Q: The target is a CENP-V/GFA domain-containing protein from Cyanophyceae.

Target sequence: MAKLLALYQGPTGNLVHCHCSRCCKWHGAAFRSRMVVRQDGYQIIRGKEYLSQYQSTPNVIKTFCKNCGSSLATIYPLRDNLLGLPIAGCEGEFDPYQEFHIFTGSKAIGWHIKHDLPQYDQMPEDKASVHCLNE

Starting minibinder: GRLEELLEMSDEEFERYLRRNFPGPKQREAGRRLLRIFYRALGMNVIIEMADGSRLNDLRVMIDTFRALRARLRARRQ

This is the structural model for those sequences.
């Protein structure tokens, strides 16, 4: 049974598959999939005392449950009202605004992206804000 | 309708309703249907994030989630 439970209510934005080495290592995955959403729509509704965080870079705070170790939402302190939801641990109906891969130059050895989604070497600036929600 | 009945219940009645109607792993789709009722009434998407890989068919997750959504909708309609 999960000790920590969060609720997001609001618009949904881009679904971003991050291949950077920090995401791959920290999440133990070939890439990390996150939905861009508004920070002001996110609330811990149970188990806030289990919420912990790790400042990965000045631009990225990774939250996780200190009881089970699972990664949770990502906070972007240098962005206005932006939050990344890990789709792996979520239930709900969401329709991504756009879906794409970033930091593909750091892609895990032996992995091949086998679909025609856009691929970028870095995060495109025009897709890294809350204005890409509710289109 | 069904939504108005759910909103008019006491908190205890609502918890009993959830316990009777959404037990166990087979009820994940029923939980998603109830979530859809609430998000349509609230007029925006609702997404639940659960640590440890639990899903919407876990009874404690359902109770906490739907009590929170019900409270938000009741407050909005005042």
């Amino acid at each position: 049974m999960a000790k920590l439970l969060a609720l997001y209510q609001g618009p949904t934005g881009n679904l971003v598959h991050c291949h950077c080495s920090r995401c791959c290592k920290w999440h133990g995955a070939a890439f990390r999939s996150r939905m861009v959403v508004r920070q002001d729509g996110y609330q811990i509704i149970r188990g806030k005392e289990y919420l912990s965080q790790y400042q990965s870079t000045p631009n990225v705070i990774k939250t996780f449950c200190k009881n089970c170790g699972s990664s949770l939402a990502t906070i972007y302190p240098l962005r206005d009202n932006l939050l990344g939801l890990p789709i792996a641990g979520c239930e709900g109906e969401f329709d991504p605004y756009q879906e794409f891969h970033i930091f593909t130059g750091s892609k895990a050895i032996g992995w091949h992206i086998k679909h025609d989604l856009p691929q970028y070497d870095q995060m495109p600036e025009d897709k890294a804000s809350v204005h890409c929600l509710n289109e | 309708g069904r939504l108005e009945e759910l909103l008019e219940m006491s908190d205890e009645e609502f918890e009993r309703y959830l316990r009777r109607n959404f037990p166990g792993p087979k009820q994940r789709e029923a939980g998603r249907r109830l979530l859809r009722i609430f998000y349509r009434a609230l007029g925006m998407n609702v997404i639940i994030e659960m640590a440890d890989g639990s899903r919407l068919n876990d009874l404690r997750v359902m109770i906490d989630t739907f009590r929170a959504l019900r409270a938000r909708l009741r407050a909005r309609r005042q």

A: All structures and outcomes here are computed predictions, untested by experiment.

Q: What do the binder substitutions N45L and D58Y do?

A: They are predicted to be severely damaging. Leucine cannot keep N45's hydrogen bond to target T12, while D58 only grazes target M1. The variant cannot be reliably placed, so the cause is uncertain.

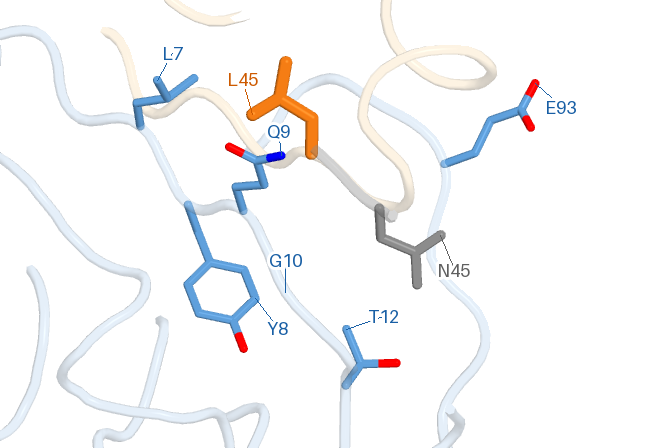
N45L near target G10 and T12, with the old side chain gray, the new orange and target residues blue. Each close-up shows one of several predicted models, with close polar atoms joined by dashes; the description keeps to bonds found in a majority of the models.

Q: What about N45Y, A68D and R72H?

A: This variant is predicted to be damaging relative to the start. Binder D68 gains a salt bridge to target R46, but binder positions 45 and 72 lose their hydrogen bonds. Binder I47 and E49 also lose backbone bonds to target Y8 and A6, suggesting disturbed strand pairing.

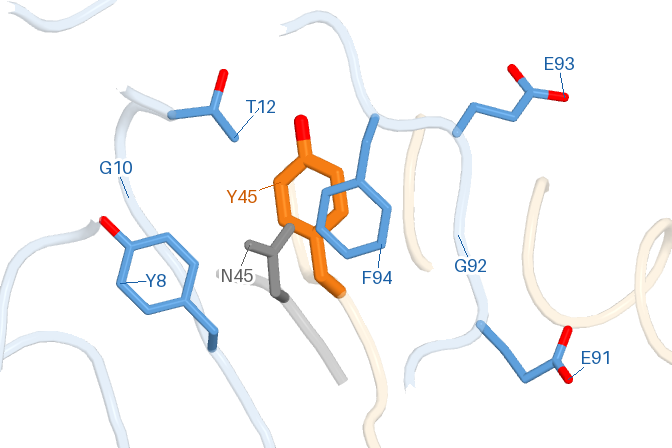
N45Y beside target T12, E93 and F94.

Q: And F22Y with D52G?

A: The pair is predicted to be advantageous, and this variant becomes the current lead. Binder position 52, in a loop, trades contact with target A2 for a backbone hydrogen bond to target S70. Glycine's flexibility may help, though binder Y22, without lasting target contact, could contribute indirectly.

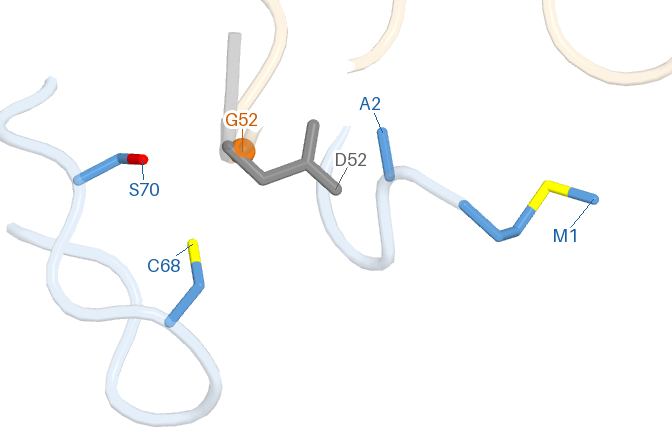
D52G near target A2 and S70.

Q: How does that lead take V46M, I47W and A51V?

A: They are predicted to be very damaging, with no dependable binding arrangement. In the lead, I47 nestles among target Y8, L85, C90 and F94, and A51 meets target L4 and C65. Larger side chains may overcrowd these sites.

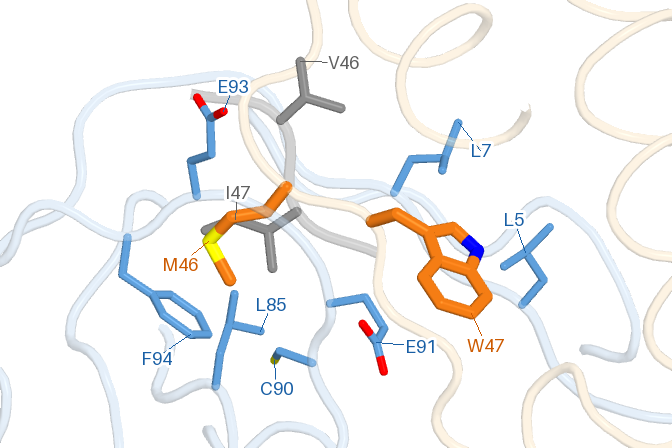
I47W and V46M with target L85, C90 and F94.

Q: What happens with I48A, S54F and T65F?

A: The predicted effect is highly damaging, leaving the binder's placement unresolved. Alanine may lose I48's contact with target L5, while the phenylalanines would add bulk near target A2 and I45.

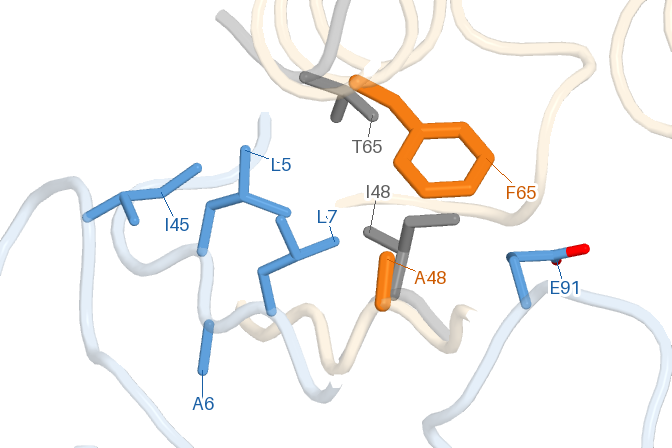
I48A and T65F near target L5, I45 and E91.

Q: And L42T, E49Y and D64F?

A: These are predicted to be damaging. The binder loses L42's contact with target Q9, E49's hydrogen bonds to target Y42 and A73, and D64's salt bridge to target R46. The new aromatic contacts apparently cannot compensate.

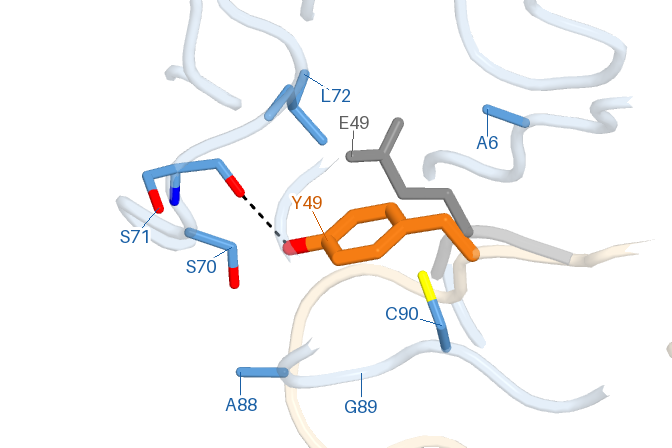
E49Y beside target S71, L72 and C90.

Q: What about G53S with V61D?

A: Together they are predicted to be strongly damaging, and no credible complex emerges. Binder G53 has no persistent target contact, but V61 rests against target L5, where a charge may be costly in this lead.

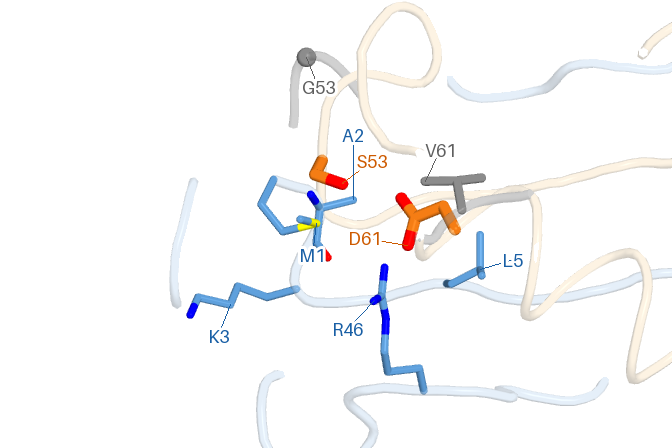
V61D and G53S with target A2, L5 and R46.

Q: How do V46F, I48W and G52S fare?

A: This set is predicted to be severely damaging, without a trustworthy position on the target. Large rings might crowd the binder's strand, where I48 pairs with target E91, and serine might restrict the loop reaching target S70.

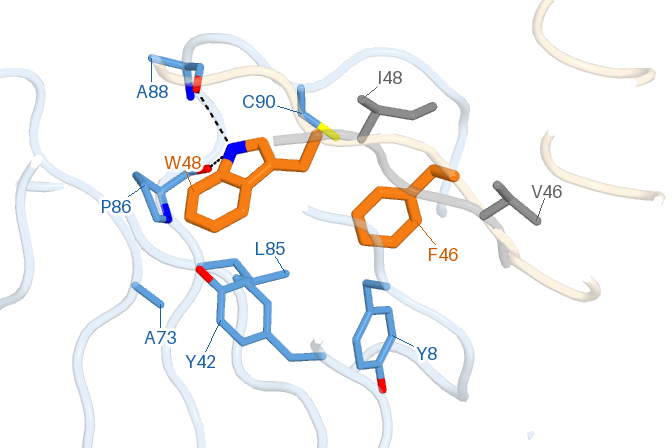
I48W and V46F with target Y8, L85 and C90.

Q: And M44G, G53S and V61D?

A: The combination is predicted to be strongly advantageous, and all three substitutions join the current lead. Binder D61 forms a salt bridge with target R46 and hydrogen-bonds to target A2's backbone, while S53 skims target G89. Binder G44 replaces methionine's packing with a backbone hydrogen bond to target Q9.

Only M44G separates this from the G53S and V61D variant, so it makes the difference in this background, perhaps by freeing the loop before the binder's strand. Its effect alone is unknown.

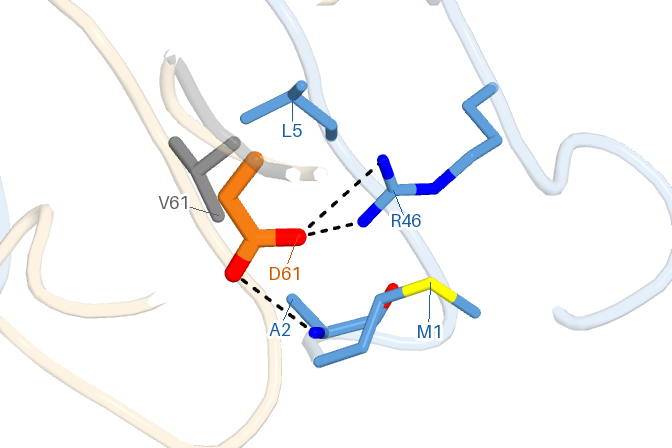
V61D beside target M1, A2 and R46.

Q: What follows from Y39W, S53Q and D61H?

A: Against the new lead, they are predicted to be very damaging. Histidine would forfeit D61's salt bridge to target R46, and tryptophan may fit poorly against target G92 and E93. Without a reliable complex, both explanations are tentative.

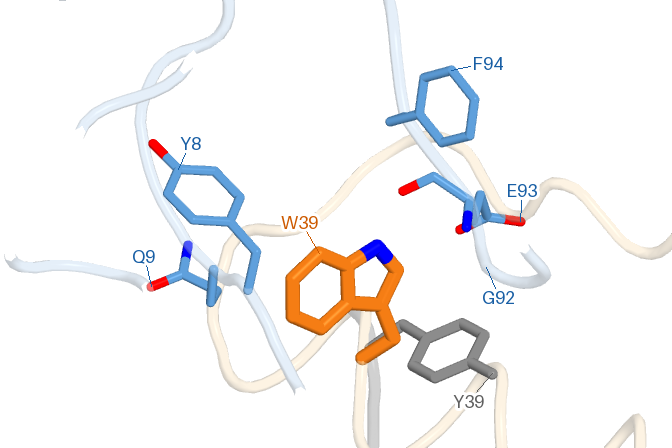
Y39W near target G92 and E93.

Q: What about R36G, L42I and M50H?

A: A strongly damaging result is predicted. Binder H50 gains hydrogen bonds to target G89 and E91, but binder position 42 loses its bond to target Q9, and binder R32 and R40 lose salt bridges. Glycine may also loosen their helix.

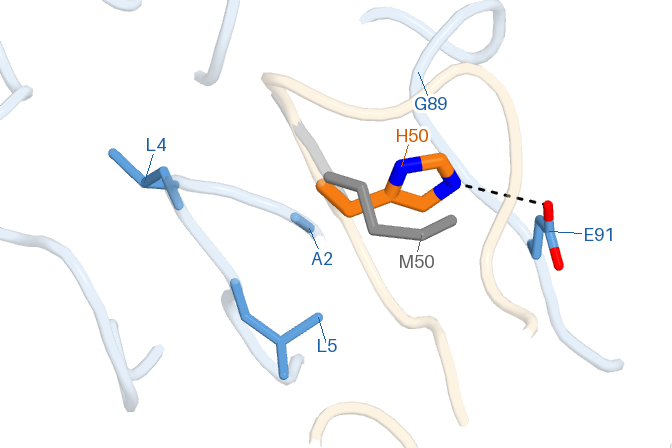
M50H beside target G89 and E91.

Q: And M50Y with R76P?

A: That pair is predicted to be highly damaging. Binder Y50 keeps methionine's partners and adds target L5, but proline removes R76's hydrogen bond to target Q9 and may distort the helix end. Neither substitution is isolated.

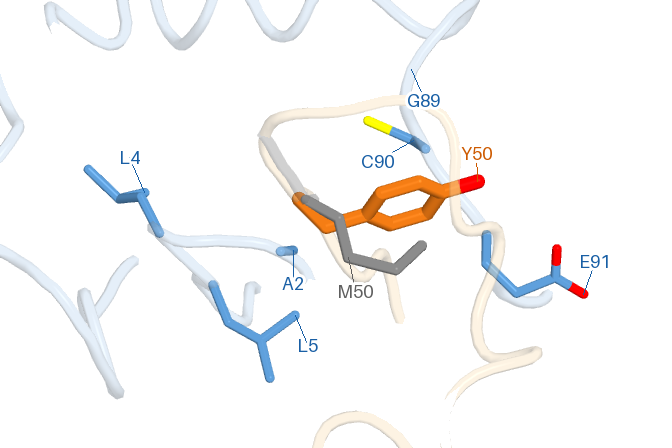
M50Y among target A2, L5 and E91.

Q: What do L42R and R55K do?

A: They are predicted to be severely damaging, with the binding mode uncertain. In the lead, L42 touches target Q9 and R55 forms a salt bridge with target E91. Lysine keeps the charge, and the contacts offer no clear explanation.

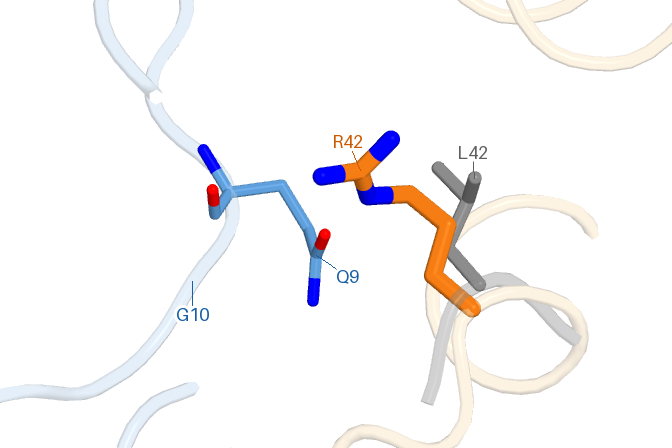
L42R near target Q9 and G10.

Q: How about Y39I, R55E and T65I?

A: These substitutions are predicted to be damaging. Binder I39 retains tyrosine's partners and I65 leans on target L5, but reversing the charge at binder position 55 removes its salt bridge to target E91, a plausible cost.

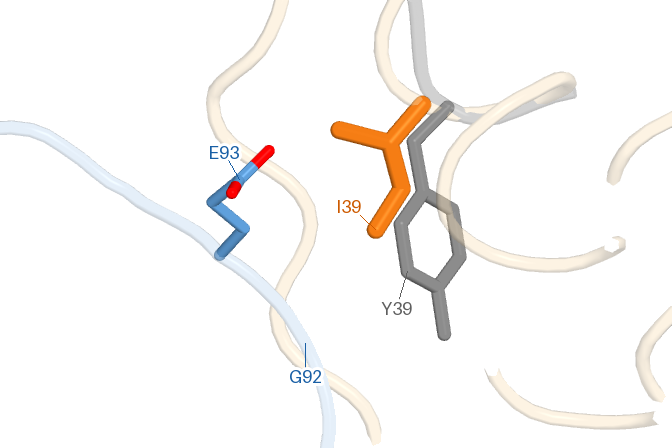
Y39I beside target G92 and E93.

Q: And E49R with A68L?

A: The variant is predicted to be strongly damaging. Binder R49 keeps the backbone pairing with target A6 but exchanges hydrogen bonds to target Y42 and A73 for one to target S71. Binder L68 still meets target I45. The lost bonds may matter, though the two substitutions' effects cannot be separated.

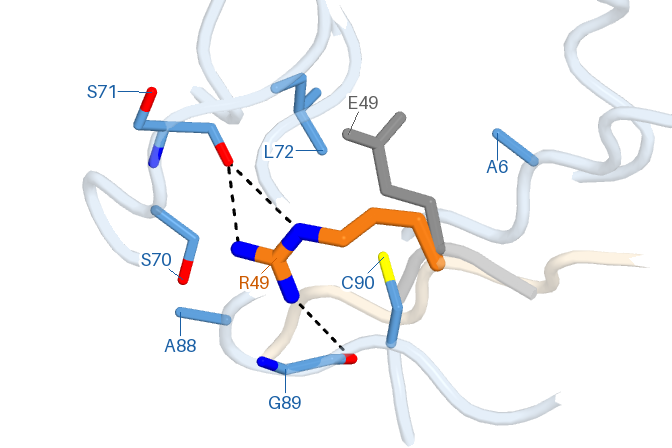
E49R near target A6, S71 and L72.

Q: What about I48H and M50H?

A: Jointly they are predicted to be very damaging, with no convincing placement. Both original side chains lie against target E91, and polar rings may suit this stretch of strand poorly.

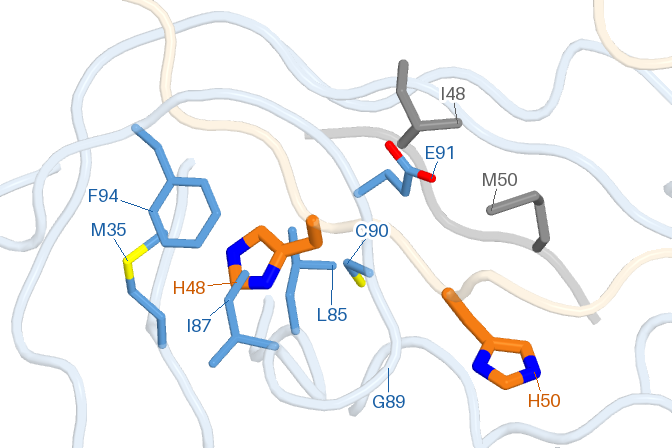
I48H and M50H with target G89, C90 and E91.

Q: Which design is best overall?

A: The lead carrying F22Y, M44G, D52G, G53S and V61D is predicted to be far better than the start, with a confidently modelled interface.

Its sequence: GRLEELLEMSDEEFERYLRRNYPGPKQREAGRRLLRIFYRALGGNVIIEMAGSSRLNDLRDMIDTFRALRARLRARRQ

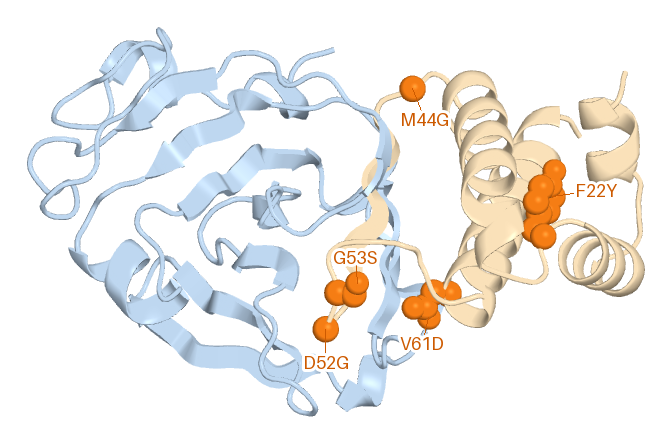
The final complex, with the target pale blue, the binder pale orange and changed side chains as orange spheres.

Q: What does this target want from a binder?

A: The predictions favor an extended stretch of binder whose backbone pairs with target L4, A6, Y8 and G10 on one side and target E91 and E93 on the other. Along it, they favor polar N45, hydrophobic I47 against target Y8, L85 and F94, nonaromatic binder I48 and M50, E49 bonding to target Y42, and small binder A51. Glycines at binder positions 44 and 52 flank this stretch.

Around it, they favor complementary charges: binder R32, R40 and R55 facing target E91 and E93, and binder D61 and D64 facing target R46, with D61 favored only alongside G44. They disfavor adding bulky rings along the strand, replacing its hydrogen-bonding side chains and reversing the charge facing target E91, although these lessons come from combined substitutions.